# Fitting a helical minibinder to a MarR-type domain

A tryptophan sits on a short strand of the target, with a tyrosine on one side and an isoleucine on the other. The protein is an HTH MarR-type domain-containing protein from the PVC group, and its partner here is a 75-residue minibinder with two helices.

Target: MAMNQPLTAKQIARKTGIPMDTCSYTIAKLTARGLLTCLNPKAMNSRLYWITELGRQCRKQLYQDKNLPYKEYDLPSVNWPLYGWLCYSHRAAVIRFLTEPMQPSAIKRTLRIYKPNVKISANNIRDVVRLLLEKGIVQKVFVRKKAHPRYELTEVGHKLRQLLIQSEMSF

Starting binder: MINVKYGDPFVLFIHMMIVLALKEQIKELEEYIKKNGGGSKKSRKKLKRLKRILKKAKKNLKIYEKVEKEVIAKE

No experiment stands behind these structures or binding outcomes; all are predictions.

## 1. Phe10 to Tyr, Ile18 to Lys

In the binder's first helix, Phe10 nestles against target Leu7, Leu36, Tyr49, Trp50 and Ile51, while its backbone hydrogen-bonds to target Asn4. Binder Ile18 meets target Ile18, Cys23 and Thr26. Do these edits improve predicted binding?

Result: No, they make it far worse. No reliable pose emerges. A hydroxyl or a charge may be costly in these largely nonpolar spots, though either edit could be responsible.

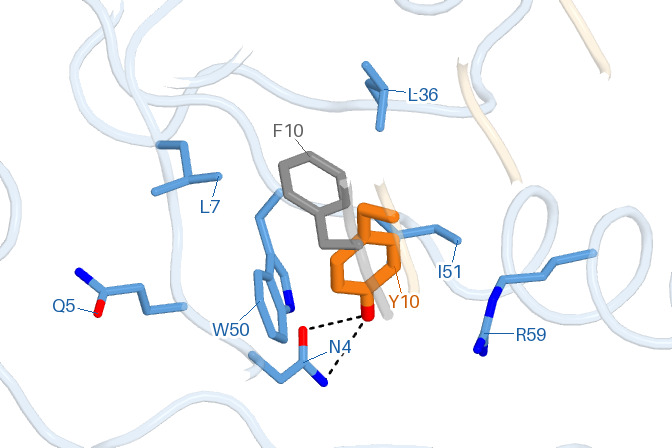
Phe10 to Tyr near target Leu7, Leu36 and Trp50, with the old side chain gray, the new one orange and target residues blue. In every panel, a dashed line is a polar contact in that particular model; the text goes by what most predictions agree on, which may be fewer bonds.

## 2. Ile18 to Val, Glu68 to Gln

Binder Ile18 reaches target Cys23, and Glu68, on the second helix, forms a salt bridge with target Lys66. Is modelled binding up, down or flat?

Result: Flat. Val18 loses target Cys23 but keeps target Ile18 and Thr26, while Gln68 only grazes the lysine. The salt bridge appears dispensable.

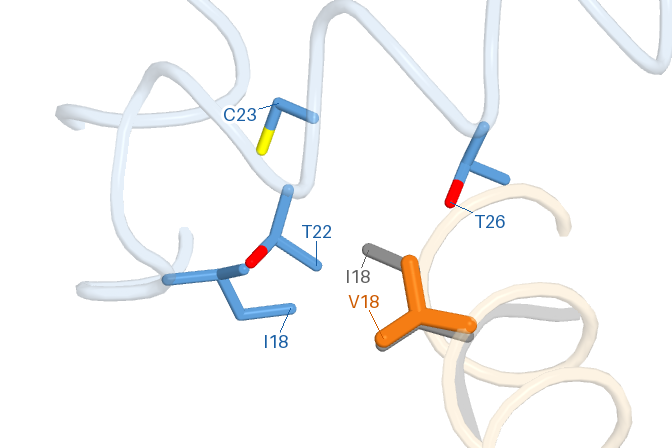
Ile18 to Val beside target Ile18, Cys23 and Thr26.

## 3. Leu12 to Tyr, Glu68 to Arg

Binder Leu12 brushes target Tyr63, and Glu68 pairs with target Lys66. Is this mutant a predicted improvement or regression against the best design so far?

Result: Neither; it performs on par. The binder shifts, setting Tyr12 against target Tyr63 and Leu68 and letting Arg68 hydrogen-bond to the backbone of target Pro69. Gains and losses elsewhere may cancel.

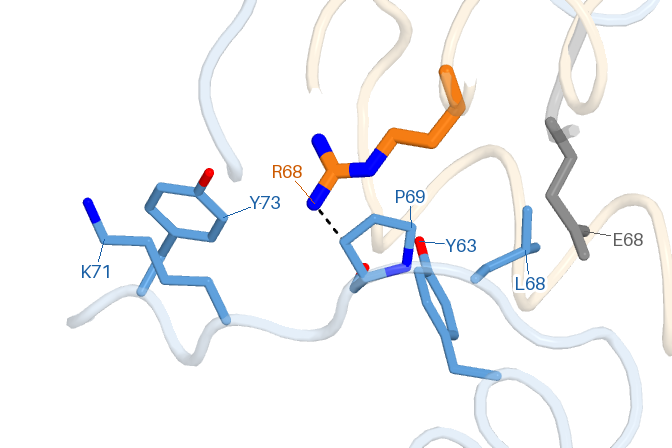
Glu68 to Arg near target Tyr63 and Pro69, with the old binder overlaid on the new pose.

## 4. Val4 to Ile, Leu20 to Glu

Val4, in the binder's opening loop, has no lasting target contact, and Leu20 skims target Leu62. Is this mutant expected to bind worse?

Result: No, about equally. Ile4 stays free and Glu20 remains peripheral, which probably explains why the charge is tolerated.

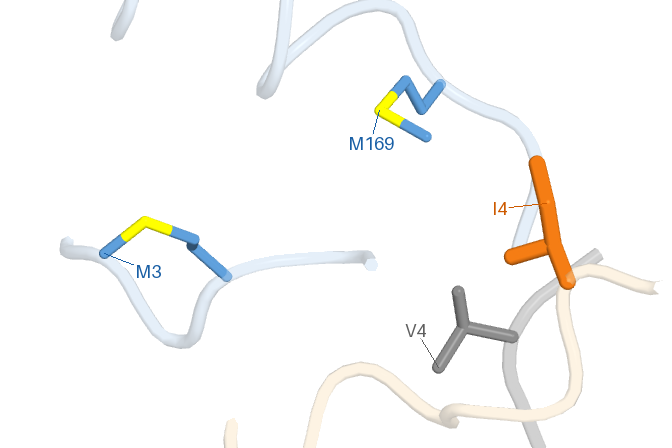
Val4 to Ile with target Met3 and Met169.

## 5. Val4 to Glu, Leu12 to Gly

Binder Val4 is unengaged, and Leu12 lightly touches target Tyr63. What is the computed verdict?

Result: Detrimental. Contacts at both positions hardly change, so they do not explain the decline. Flexible glycine may destabilize the helix, but the glutamate cannot be ruled out.

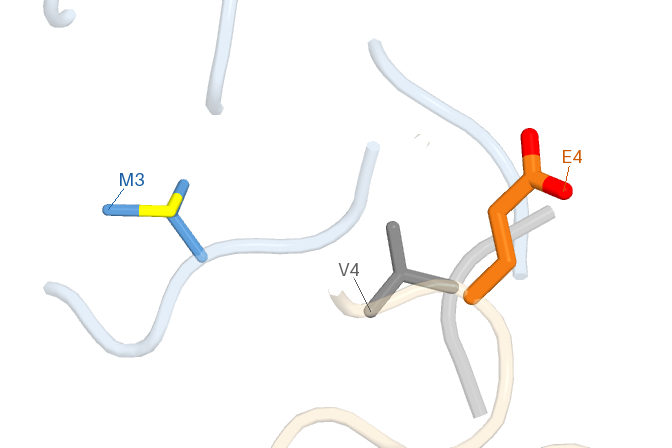
Val4 to Glu with target Met3.

## 6. Val4 to Ala, Phe13 to Met

Binder Val4 makes no regular contact, whereas Phe13 lies among target Ile51, Cys58, Arg59 and Leu62. What happens to predicted affinity?

Result: It falls sharply. Ala4 just reaches target Phe171, and Met13 loses target Cys58 and Leu62. A flexible chain probably fills this hollow less well than a broad ring, although the edit is not tested alone.

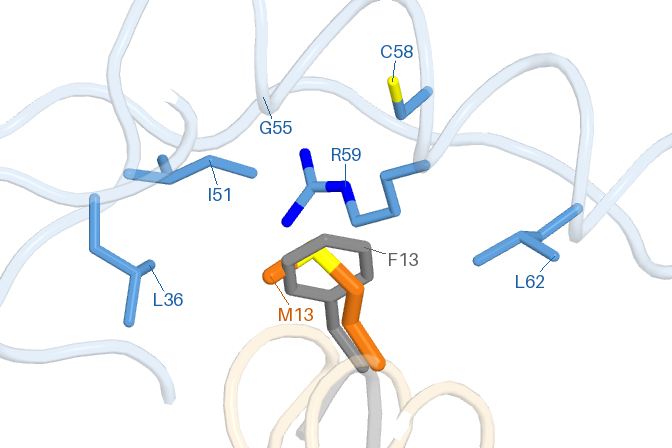
Phe13 to Met among target Ile51, Cys58, Arg59 and Leu62.

## 7. Phe10 to Arg, Val11 to Ile

Binder Phe10 occupies the pocket by target Trp50, and Val11 rests on target Lys15. Does this pair improve modelled binding?

Result: No, it makes binding much worse. The pose moves, with Ile11 still on the lysine. Arg10 hydrogen-bonds to target Asn4 and the Gln5 backbone but loses target Leu36 and Tyr49 through Ile51. The vacated pocket is the likely cost.

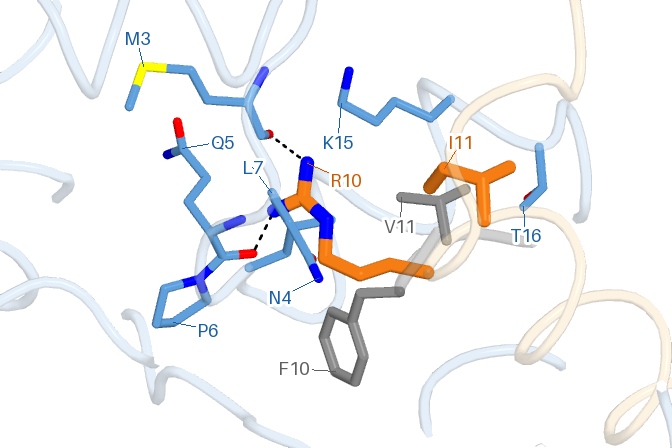
Phe10 to Arg and Val11 to Ile near target Asn4, Gln5, Leu7 and Lys15.

## 8. Asp8 to Asn, Val71 to Ile

Asp8, just before the binder's first helix, leans on target Met3. Binder Val71 has no stable contact. Does predicted binding go up, go down or stay flat?

Result: Down. Asn8 hydrogen-bonds to the backbone of target Met3 and Gln5, while Ile71 stays unengaged. The contacts offer no explanation, and extra hydrogen bonds evidently guarantee nothing.

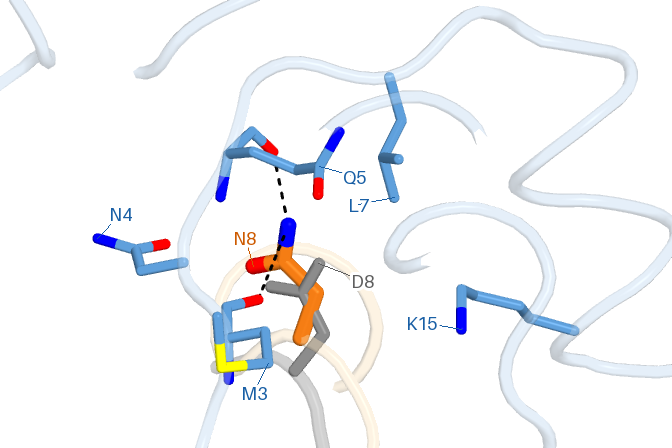
Asp8 to Asn beside target Met3, Asn4 and Gln5.

## 9. Asp8 to Gln, Ile18 to Leu

Binder Asp8 touches target Met3, and binder Ile18 fits against target Ile18, Cys23 and Thr26. Is the computed change an improvement or a regression?

Result: A regression. Gln8 hydrogen-bonds to the target Met3 backbone, and Leu18 loses target Cys23. Valine lost that contact without penalty, so leucine's different branching or the glutamine may be responsible.

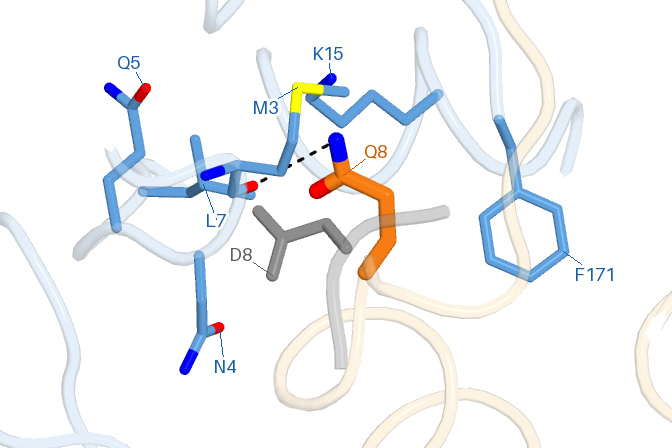
Asp8 to Gln near target Met3 and Asn4.

## 10. Tyr6 to Phe, Ile14 to Leu

The binder's loop residue Tyr6 grazes target Phe171, and Ile14 sits against target Ile12 and Leu36. Is this mutant predicted to bind worse?

Result: Yes, worse. Phe6 loses its faint contact, while Leu14 keeps the same partners. Isoleucine's shape may fit better, or the tyrosine hydroxyl may matter.

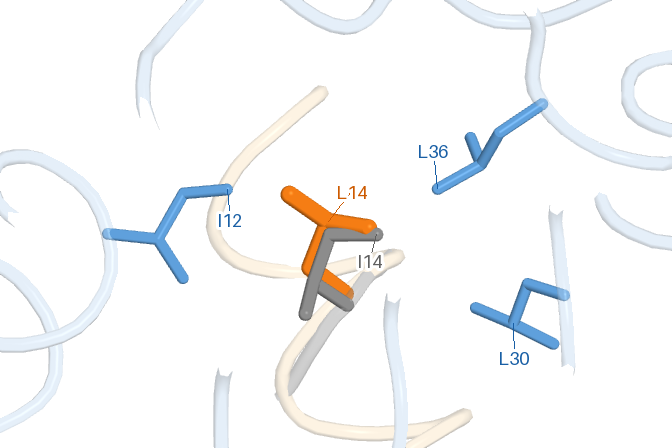
Ile14 to Leu among target Ile12, Leu30 and Leu36.

## 11. Ile2 to Val, Glu75 to Asp

These residues lie at opposite ends of the binder, neither in sustained contact with the target. What verdict does the prediction give?

Result: Neutral. Both replacements preserve the original chemistry and stay unengaged, so there is probably little to disturb.

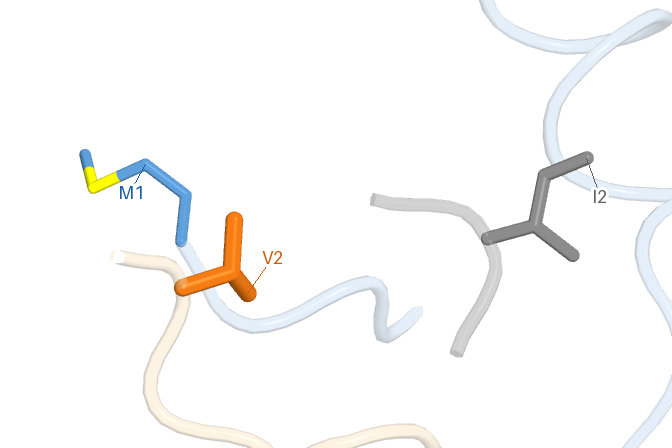
Ile2 to Val with target Met1, the old binder superimposed on the new pose.

## 12. Pro9 to Arg, Phe10 to Asn

Binder Pro9 starts the first helix against target Asn4 and Tyr73, next to Phe10 in its pocket. What happens to modelled affinity?

Result: It falls steeply. Arg9 lies against target Tyr63 and Tyr73. Asn10 hydrogen-bonds to target Asn4 and Arg59 but gives up the ring's nonpolar contacts, again suggesting that polar bonds cannot replace them.

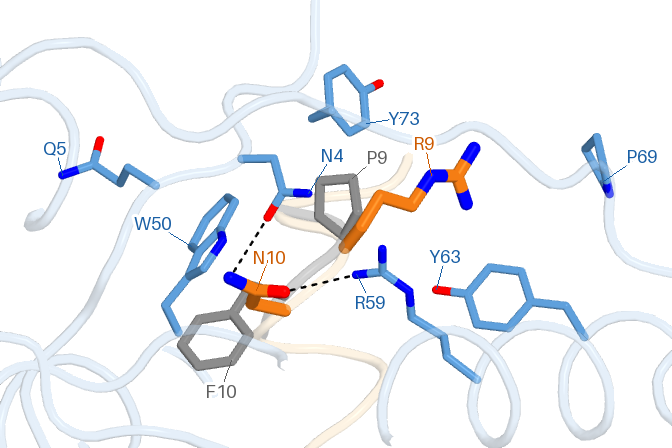
Pro9 to Arg and Phe10 to Asn near target Asn4, Trp50, Arg59 and Tyr73.

## 13. Asp8 to Thr, Pro9 to Leu

Binder Asp8 meets target Met3, and Pro9 meets target Asn4 and Tyr73. Do these edits improve predicted binding?

Result: No, they are roughly neutral. In a shifted pose, Thr8 makes a backbone-to-backbone hydrogen bond with target Met3, and Leu9 adds target Lys71. Losing binder contacts with target Lys66 may offset these gains. Proline seems replaceable here.

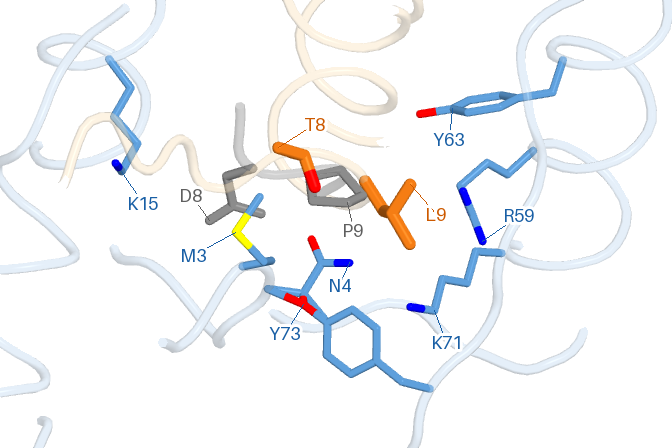
Asp8 to Thr and Pro9 to Leu near target Met3, Asn4, Lys71 and Tyr73.

## 14. Asp8 to Phe, Glu68 to Phe

Binder Asp8 rests on target Met3, and Glu68 holds the salt bridge to target Lys66. Is computed binding up, down or flat?

Result: Up. Both edits carry forward into the best design so far. The binder repositions, with Phe68 against target Tyr63 and Pro69 and Phe8 brushing target Met3 and Asn4. Binder Pro9 gains a backbone hydrogen bond to target Tyr63. Ring stacking at position 68 plausibly helps, though neither edit is isolated.

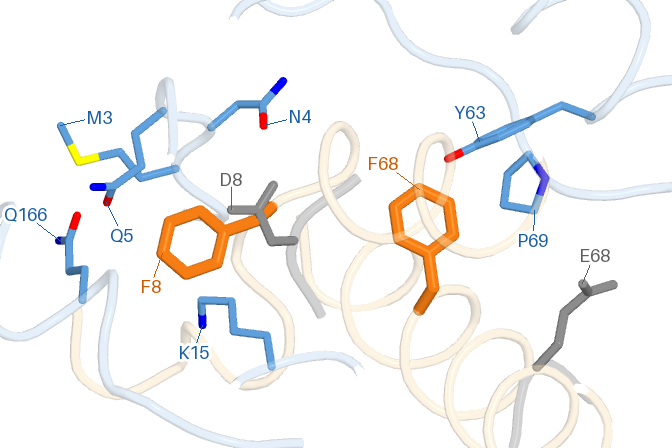
Asp8 to Phe and Glu68 to Phe near target Met3, Asn4, Tyr63 and Pro69.

## 15. Val11 to Leu, Tyr64 to His

In the updated binder, Val11 touches target Leu7, Lys15 and Phe171, and Tyr64 also meets that phenylalanine. Is this a predicted improvement or regression?

Result: An improvement, and both edits join the best design so far. Leu11 trades target Phe171 for Ile12, while His64 keeps its partner. Binder Tyr6 and Gly7 engage target Met1, and Phe8 reaches target Met169. Leucine's longer reach may improve the fit, but histidine could also contribute.

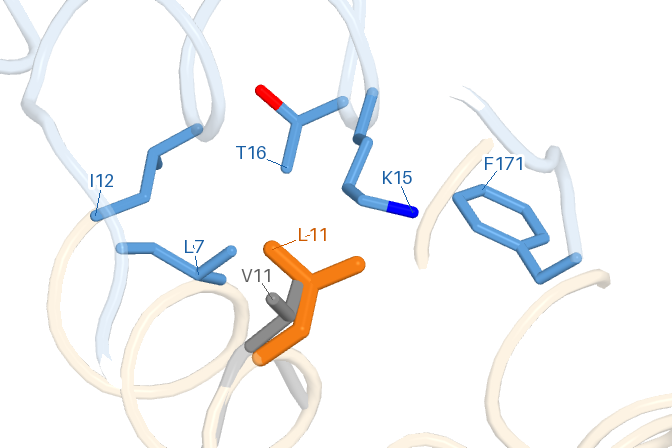
Val11 to Leu among target Leu7, Ile12, Lys15 and Phe171.

## 16. His15 to Tyr, Ile53 to Asn

Binder His15 contacts target Thr16 and Phe171, and Ile53, on the second helix, covers target Pro19. Is this mutant expected to bind worse?

Result: Yes, worse, so neither edit is kept. Tyr15 adds target Ile18, but Asn53 loses the proline, and binder Arg49 loses its salt bridge to target Asp21. Loosening this edge may outweigh the tyrosine's added contact.

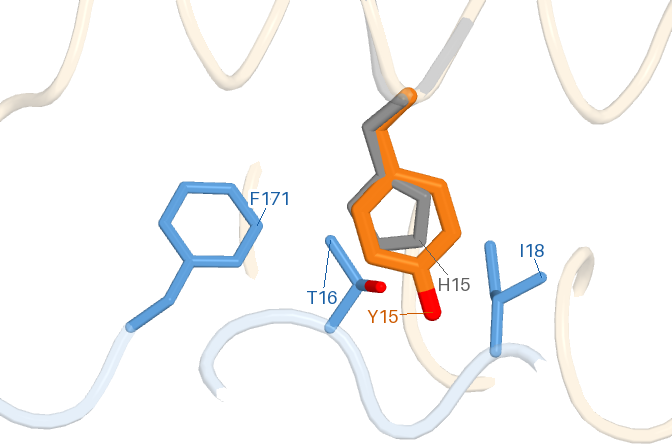
His15 to Tyr beside target Thr16, Ile18 and Phe171.

## What this target wants

The overall best design is mutant 15, carrying Asp8 to Phe, Val11 to Leu, Tyr64 to His and Glu68 to Phe. It is predicted to bind far better than the start, with a confidently modelled interface.

Final binder: MINVKYGFPFLLFIHMMIVLALKEQIKELEEYIKKNGGGSKKSRKKLKRLKRILKKAKKNLKIHEKVFKEVIAKE

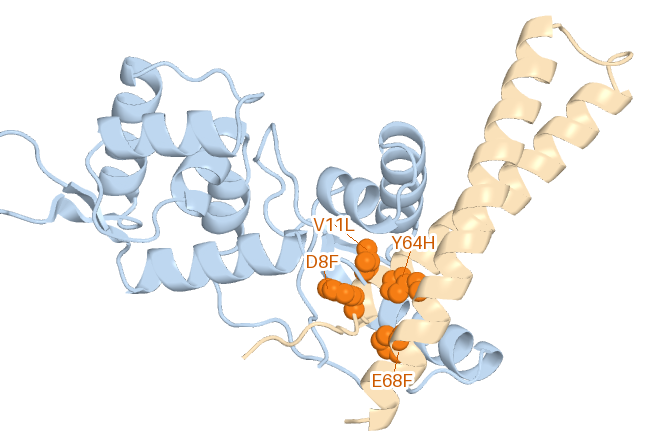
The final complex, with the target pale blue, the binder pale orange and side chains that differ from the start as orange spheres.

The predictions favor a nonpolar face on the binder's first helix, anchored by Phe10 in the pocket by target Trp50 and Phe13 against target Cys58 and Leu62. Around these, they favor leucine at binder position 11, isoleucine at 14, and isoleucine or valine at 18. The unedited Met16 and Met17 extend that face.

At the edges, the predictions favor phenylalanines at binder positions 8 and 68, histidine at 64 and a nonpolar residue at 53 over target Pro19. Because edits come in pairs, these individual preferences remain inferences.

The changes to avoid are those seen in the weaker predictions: polar or charged groups at binder position 10, loss of the ring at 13, lysine at 18 and glycine at 12. Extra hydrogen bonds appear to be a poor trade for well-fitted nonpolar contact.